# A nanobody on the bacterial molybdopterin synthase sulfur carrier subunit

The target is the molybdopterin synthase sulfur carrier subunit from Bacteria, and the binder is a nanobody. Residues are numbered sequentially along each chain as shown.

Target sequence: MRVTVHLPGLLRADADGAAHVPVEVDDDARLRGVLDALTRRYPGLDRRIRDDRGVLRRYVNVFVGEDECRGIGGLDAPVPDGADVRLLPSVAGG

Starting nanobody sequence: QVQLQESGGGLVQAGGSLRLSCTYSGQTDNIAAIGWFRQAPGKERETVATIYLGFGPTQYADAVKGRFTISRDNAKDTVYLEMNSLKPEDTAVYYCASVSEGPGGGLEHNWGQGTQVTVSS

A model of the two together, with the target as the first chain:
Amino acid sequence: MRVTVHLPGLLRADADGAAHVPVEVDDDARLRGVLDALTRRYPGLDRRIRDDRGVLRRYVNVFVGEDECRGIGGLDAPVPDGADVRLLPSVAGG
Amino acid sequence: QVQLQESGGGLVQAGGSLRLSCTYSGQTDNIAAIGWFRQAPGKERETVATIYLGFGPTQYADAVKGRFTISRDNAKDTVYLEMNSLKPEDTAVYYCASVSEGPGGGLEHNWGQGTQVTVSS
């Protein structure tokens, strides 16, 4: 399946300036698989998004459509075909 | 640096409505999101609602869904919290906060001074 990842401005330097990154993942992939595909293409993004244990950083919110991922399973969240995945900063994360 | 100023708090009877305002100023071009938070006496501060100033969904705490609406007016550099069907348990100091890109590419968080909302039964 194909998923579009939307990057906030502060992350675009680590993705060669891209605002939108299409990724191809397995049909049964979860959010972790989407982020793995993204960071395979742009390795500099990984440490901005996840710590060295692969855990999503507290100051990063990831939305699958309109749902923030932590409310729908975190990195195990289901991702529908054609979904928009948005990386956004957390207001509360400071 | 971003400065935030809340207004619109006050005393209201249960079932009533208030609209809070958060006016932001300073280095506002890099604000990614603004949120409303509240702290009741003896309780921890909790998230009420968040709005992203670019593309992104609004978010609400479960306790306020369907009753509160966050919105913005870009011409006035203001984010609103419309609070309807108010309950005594909504009584708290309400804070506005922002997150933006700070110097060096990190995140910068800023908080307002707070505005009291009191809902009487």

Every structure described here is a computed model, and every effect on binding is a computational interface score rather than an experimental result.

## CDR2 across the target's strands

The first variant, made in the starting nanobody as template, is Y52S/F55L/S98P. Y52, in CDR2, is the most connected of the three: its side chain hydrogen-bonds to target N61 and to the backbone of target P89, and its ring lies against target F63, L88 and P89. F55, also in CDR2, only grazes target L88, and S98, in CDR3, only grazes target V91. Together the mutations are predicted to be strongly deleterious, and the template stays as it was. The model finds no dependable placement for this variant, so there are no new contacts to read. A likely contributor is serine at 52, which is too small to replace tyrosine's broad contact, though the three mutations are not separated.

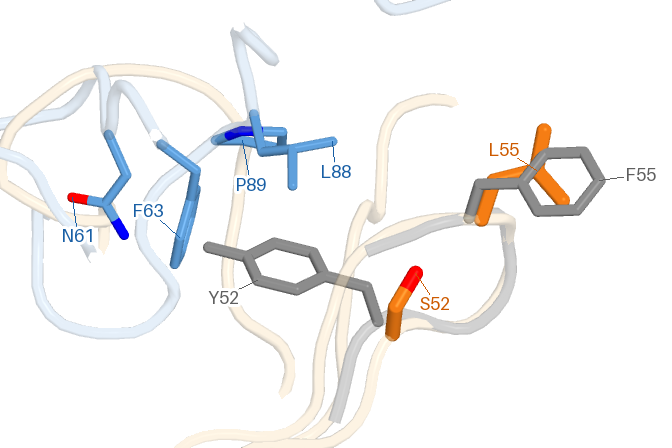
Y52S and F55L laid onto the earlier design's pose, with the old side chains in gray, the new ones in orange and target residues N61, F63, L88 and P89 in blue. In every panel, a dashed line is a polar contact in that particular model; the discussion ignores those that don't recur across predictions.

The next variant carries a single mutation, F55E, which replaces the aromatic ring near target L88 with a shorter, negatively charged side chain. It is predicted to be beneficial, and F55E joins the template. In the model, E55 turns to target R86, resting against it and forming a salt bridge. Attraction between opposite charges is the probable reason, since the phenylalanine had little contact to lose.

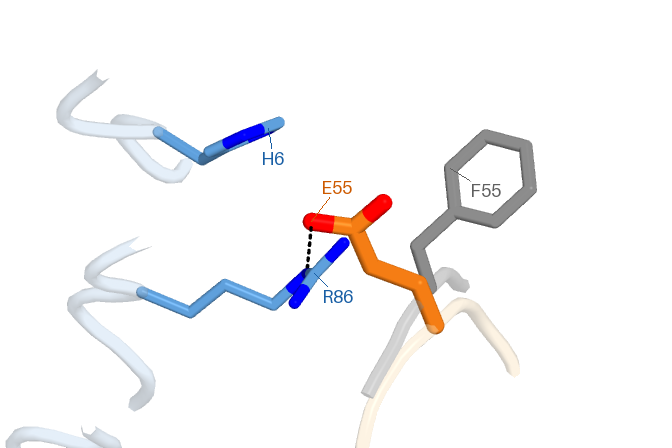
F55E in CDR2, shown with target residues H6 and R86.

## CDR3 along the target's C-terminal tail

H109 sits near the end of CDR3, beside the last few residues of the target. Its side chain hydrogen-bonds to the backbone of target S90, V91 and G94, and it also lies against V91 and G94. The variant H109N puts a smaller polar side chain there. The mutation is predicted to be neutral, so the template is unchanged. N109 makes a single hydrogen bond, to the backbone of target A92, in place of the histidine's wider set. Asparagine's amide perhaps makes up for the lost contacts by meeting the tail at a different point.

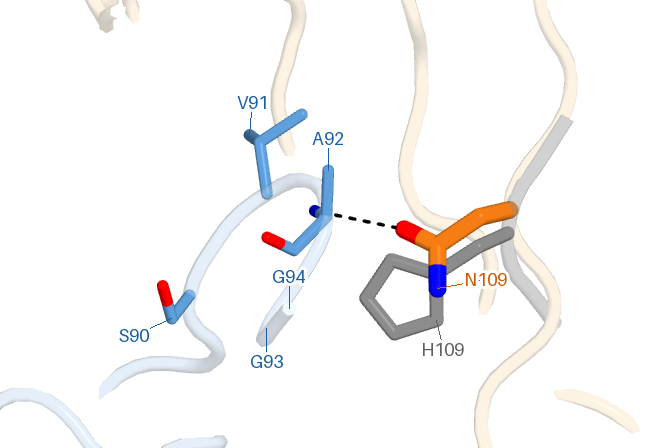
H109N in CDR3, shown with target residues S90, V91, A92, G93 and G94.

P57G/E108Y/H109T changes both ends of the interface. P57, in CDR2, lies against target F63 and E66; E108, in CDR3, has no steady contact with the target; H109 holds the tail as just described. Predicted affinity falls sharply, and the template is kept. No reliable pose emerges, which leaves the new side chains' contacts unknown. Glycine at 57 has no side chain with which to cover F63 and E66, which may be part of the cause, but the variant cannot apportion blame.

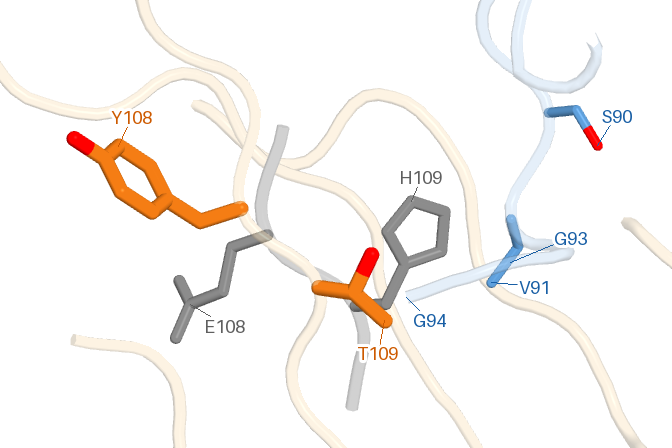
E108Y and H109T in CDR3, shown with target residues S90, V91, G93 and G94.

In T50Y/Y52L/H109I, T50 is a CDR2 residue that just reaches target V91, while Y52 and H109 are the two hydrogen-bonding residues already met. This variant, too, is expected to hurt binding badly, and the template does not change. Again the model cannot place it dependably. Leucine and isoleucine are hydrophobic but cannot form side-chain hydrogen bonds, so the loss of polar contacts at 52 and 109 is a reasonable suspect. The contribution of T50Y remains unknown.

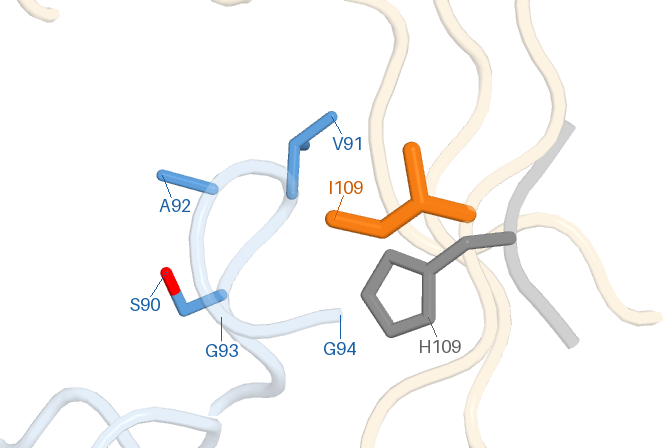
H109I laid onto the earlier design's pose, shown with target residues S90, V91, A92, G93 and G94.

## Three CDRs at once

A33G/P57L/H109N touches every CDR. A33, in CDR1, lightly meets target V91; P57 lies against target F63 and E66; and H109 binds the tail backbone. The combination is predicted to stabilize the complex, and all three mutations enter the template. L57 keeps the contacts with F63 and E66, G33 still only grazes V91, and N109 both hydrogen-bonds to the backbone of A92 and rests against it. Elsewhere, E55 exchanges its salt bridge with R86 for contact with target L88, Q59 moves from F63 to target E68, and E101 gains contact with target G9. Because H109N alone is neutral in this same template, the predicted gain probably involves A33G, P57L or the combination, but which of these is not resolved.

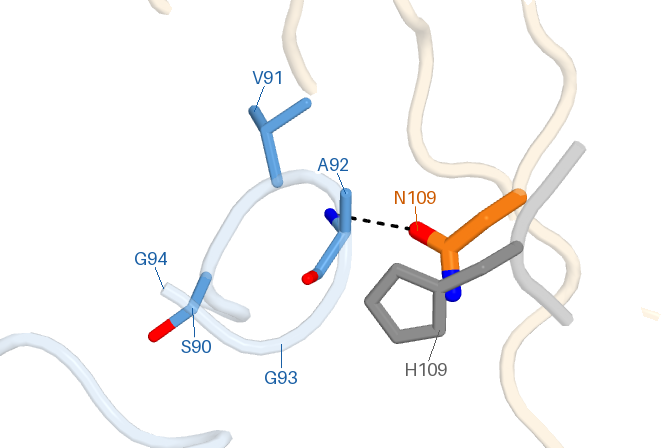
H109N in the A33G/P57L/H109N variant, shown with target residues S90, V91, A92, G93 and G94.

## The hydrophobic side of CDR3

L107, in CDR3, sits against target L10 and P89. L107F exchanges it for a larger, aromatic side chain that is still hydrophobic. Predicted affinity is lower, and leucine stays in the template. F107 touches the same two residues, so the contact list does not explain the drop. The ring's extra bulk may simply fit less well in this space.

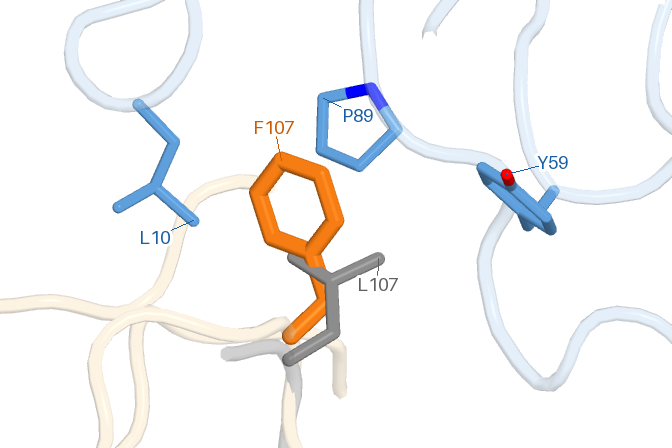
L107F in CDR3, shown with target residues L10, Y59 and P89.

N109H restores the starting histidine at the tail, where N109 now hydrogen-bonds to the backbone of target A92 and lies against that residue. The reversal is predicted to be deleterious, so asparagine remains. H109 hydrogen-bonds instead to the backbone of target S90 and G93 and touches G93. T50 and Y52 pick up contact with V91, while framework residue W111 lets go of A92. The larger histidine seems to pull the interface away from A92, and its additional hydrogen bond does not compensate in the prediction.

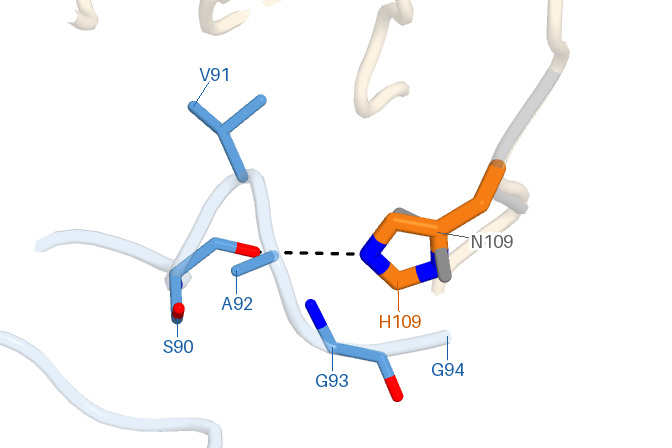
N109H in CDR3, shown with target residues S90, V91, A92, G93 and G94.

V99, early in CDR3, lies against target P89 and V91. V99N replaces this hydrophobic side chain with a polar one of similar size. The mutation is predicted to destabilize the complex severely, and V99 is retained. N99 forms hydrogen bonds to the backbone of P89 and S90 and still touches V91, but its contact with the P89 side is no longer a hydrophobic one, and E101 loses G9. A polar amide is probably a poor match for the hydrophobic surroundings, even when it finds hydrogen bonds.

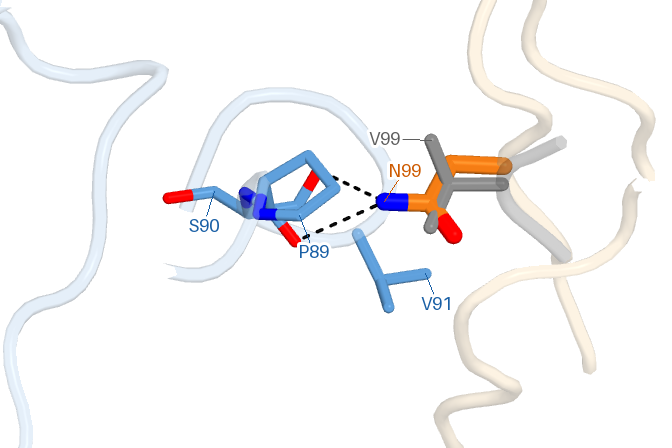
V99N in CDR3, shown with target residues P89, S90 and V91.

## The F63 and E66 patch, with CDR3

In L57Y/S98R/G105R, L57 covers target F63 and E66, S98 brushes target V91, and G105 brushes target L10. All three replacements are larger. The variant is predicted to be far worse than the template, which is left alone. Its pose is too uncertain to show what the new side chains touch. The two arginines would bring bulk and charge close to hydrophobic V91 and L10, a plausible difficulty, although L57Y could also contribute.

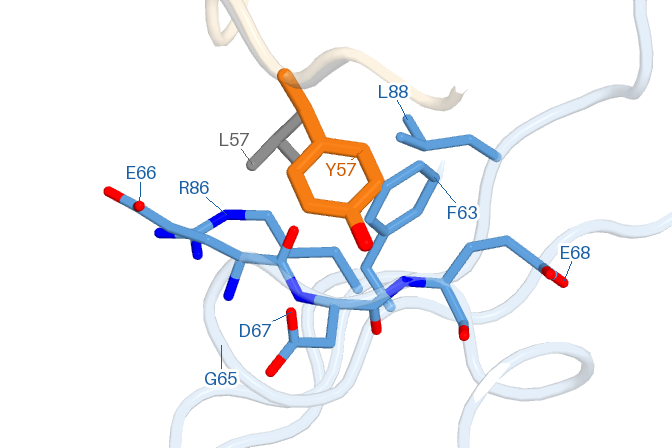
L57Y laid onto the earlier design's pose, shown with target residues F63, G65, E66, D67, E68, R86 and L88.

T58F/Q59N/L107Y combines two CDR2 mutations with one in CDR3. T58 grazes target F63 and E66, Q59 rests against target E68, and L107 sits against target L10 and P89. The outcome is a predicted loss of affinity, and none of the three is carried forward. All the new side chains meet the same target residues as the old ones; nearby, T50 gains V91 and E101 loses G9. These small shifts explain little. As with phenylalanine, the bulk of an aromatic ring at 107 may be unfavorable, but here it cannot be separated from the CDR2 mutations.

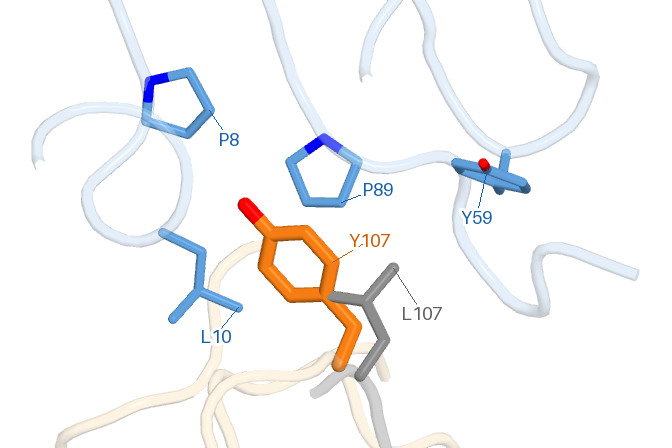
L107Y in CDR3, shown with target residues P8, L10, Y59 and P89.

I34L/T58N/N109Y spans all three CDRs. I34, in CDR1, lightly touches target V91; T58 skims F63 and E66; N109 holds the backbone of A92. Modelled binding is much weaker, so the template stands. L34 behaves like I34, and N58 keeps only the light touch on F63. Y109 hydrogen-bonds to the backbone of S90 and lies against V91, G93 and G94, while both residue 109 and W111 lose A92. The large tyrosine probably displaces the compact arrangement around A92, though the other mutations may matter too.

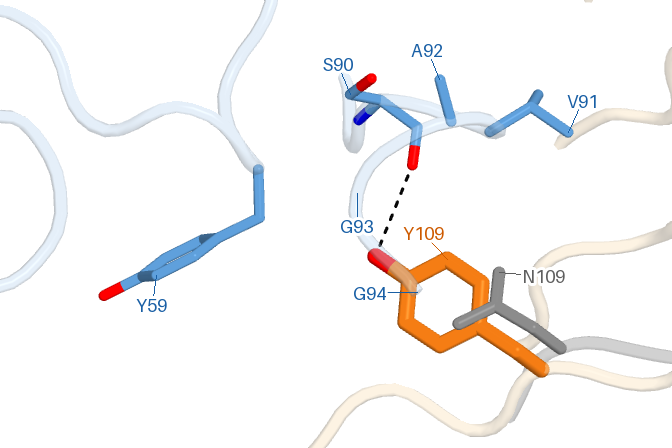
N109Y in CDR3, shown with target residues Y59, S90, V91, A92, G93 and G94.

## The CDR2 turn and the CDR3 loop

G54K/P103A/L107V includes two positions, G54 in CDR2 and P103 in CDR3, that have no steady contact with the target. The third, L107, sits against target L10 and P89. The trio is expected to help, and it becomes part of the template. K54 and A103 still make no steady contact, and V107 touches L10 and P89 more lightly than leucine did. The contacts therefore do not account for the predicted gain, and no single mutation can claim it.

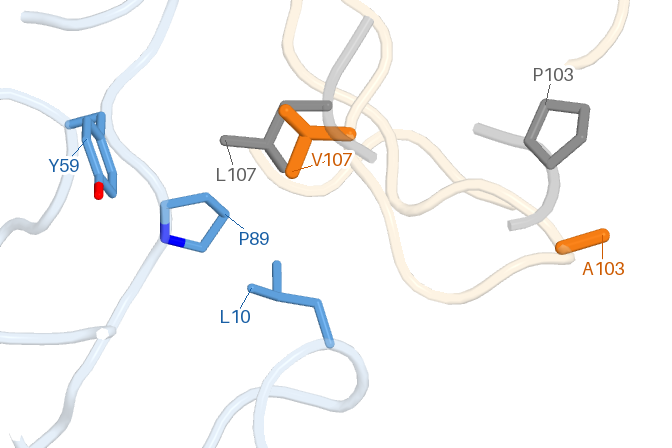
P103A and L107V in CDR3, shown with target residues L10, Y59 and P89.

In G33A/E55F/E108Y, two positions return to their starting residues. G33 grazes target V91, E55 lies against target L88, and E108 has no steady partner. Predicted affinity drops steeply, and the template keeps all three of its residues. F55 actually gains contact with R86 while keeping L88, and V107 settles against L10, but N109 and W111 both lose A92. Removing the negative charge near R86 may be unfavorable, though the variant does not isolate that effect.

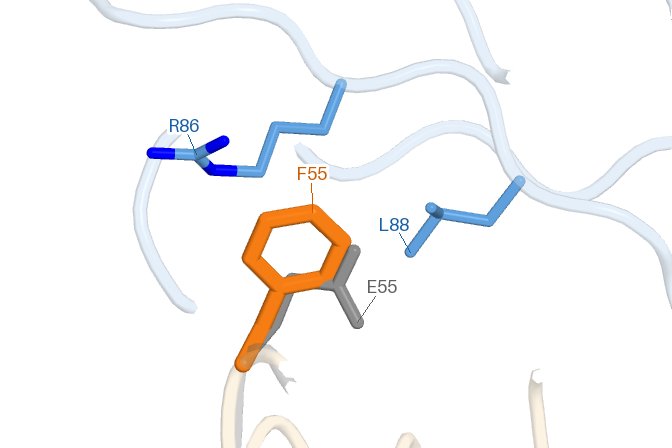
E55F in CDR2, shown with target residues R86 and L88.

## The CDR2 edge and its neighbors

E55F/L57A/T58P alters three nearby CDR2 residues: E55 against target L88, L57 against target F63 and E66, and T58 lightly touching the same pair. The variant is predicted to be deleterious, and the template is unchanged. F55 spreads over F63, R86 and L88, but A57 keeps only F63 and P58 has no steady contact. A32, F37 and T50 gain contacts with P89, A92 and V91 respectively, whereas Q59 loses E68 and N109 loses A92. Alanine is probably too short to cover the patch as leucine does, but the three effects remain entangled.

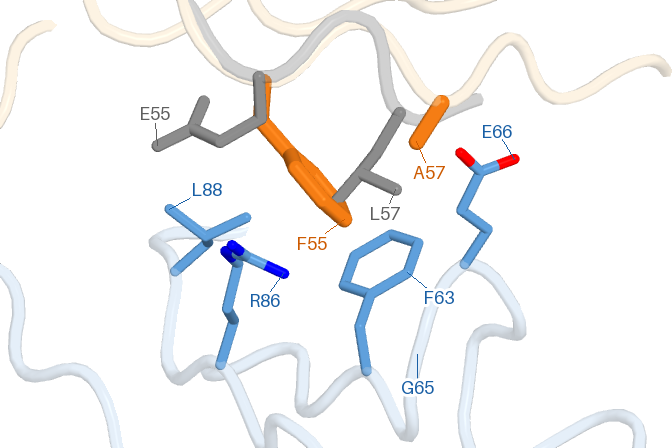
E55F and L57A in CDR2, shown with target residues F63, G65, E66, R86 and L88.

G33N/G35S/L57H pairs two CDR1 glycines, each lightly touching target V91, with L57 on its F63 and E66 patch. Computed binding worsens greatly, and the template is again retained. With no trustworthy pose, the new contacts cannot be described. Larger, polar side chains beside hydrophobic V91 are one possible cause; the loss of leucine at 57 is another.

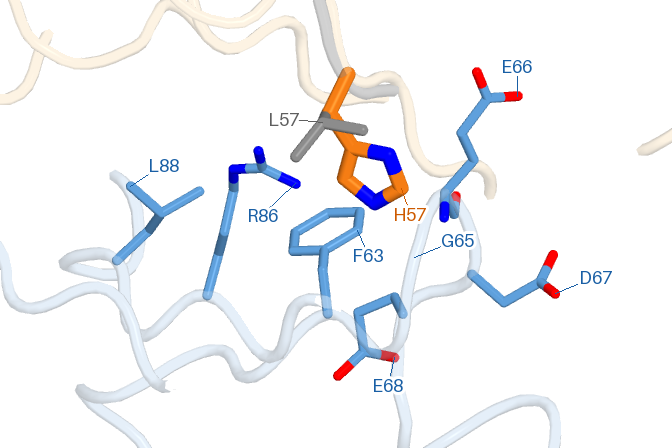
L57H laid onto the earlier design's pose, shown with target residues F63, G65, E66, D67, E68, R86 and L88.

The best design overall is thus the template completed by G54K/P103A/L107V. It also carries A33G, F55E, P57L and H109N, and it is predicted to bind far better than the starting nanobody.

Final nanobody sequence: QVQLQESGGGLVQAGGSLRLSCTYSGQTDNIAGIGWFRQAPGKERETVATIYLKEGLTQYADAVKGRFTISRDNAKDTVYLEMNSLKPEDTAVYYCASVSEGAGGGVENNWGQGTQVTVSS

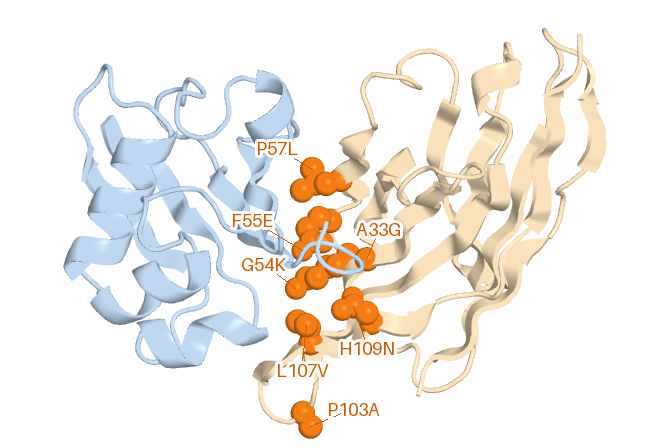
The whole final complex, with the target in pale blue, the binder in pale orange and the side chains that differ from the start as orange spheres.

## What this target wants from a binder

The predictions favor a CDR2 that covers the target's strands with a mix of chemistries. Y52 offers both a ring and a hydroxyl to N61, F63, L88 and P89; serine and leucine there appear only in much worse variants, always with other mutations. At 55, an acidic residue is favored near R86 and L88: F55E helps alone, and both variants that restore phenylalanine do worse, though in company. The salt bridge is not kept in the final model, so it cannot be the whole explanation. At 57, leucine suits F63 and E66, while glycine, alanine, tyrosine and histidine all occur in weaker combinations.

In CDR3, position 99 calls for a hydrophobic side chain against P89 and V91, the clearest warning against a polar swap because V99N was tested alone. Position 107 favors a modest aliphatic side chain near L10 and P89. Phenylalanine is unfavorable by itself, and valine arrives only within a beneficial trio. At 109, a compact polar residue that reaches the backbone of A92 is favored in the later template, although asparagine and histidine were predicted to be equivalent earlier. E101, never mutated, hydrogen-bonds to the backbone of G9 and L10 in the final model and seems worth keeping.

Next to V91, the small G33 belongs to the best design, but its own effect is unproven. The same doubt covers K54 and A103, which touch nothing steadily. What the predictions advise against, with most certainty where a mutation stood alone, is polarity at 99 and aromatic bulk at 107. More tentatively, they disfavor large side chains at 109 and the loss of Y52 or L57.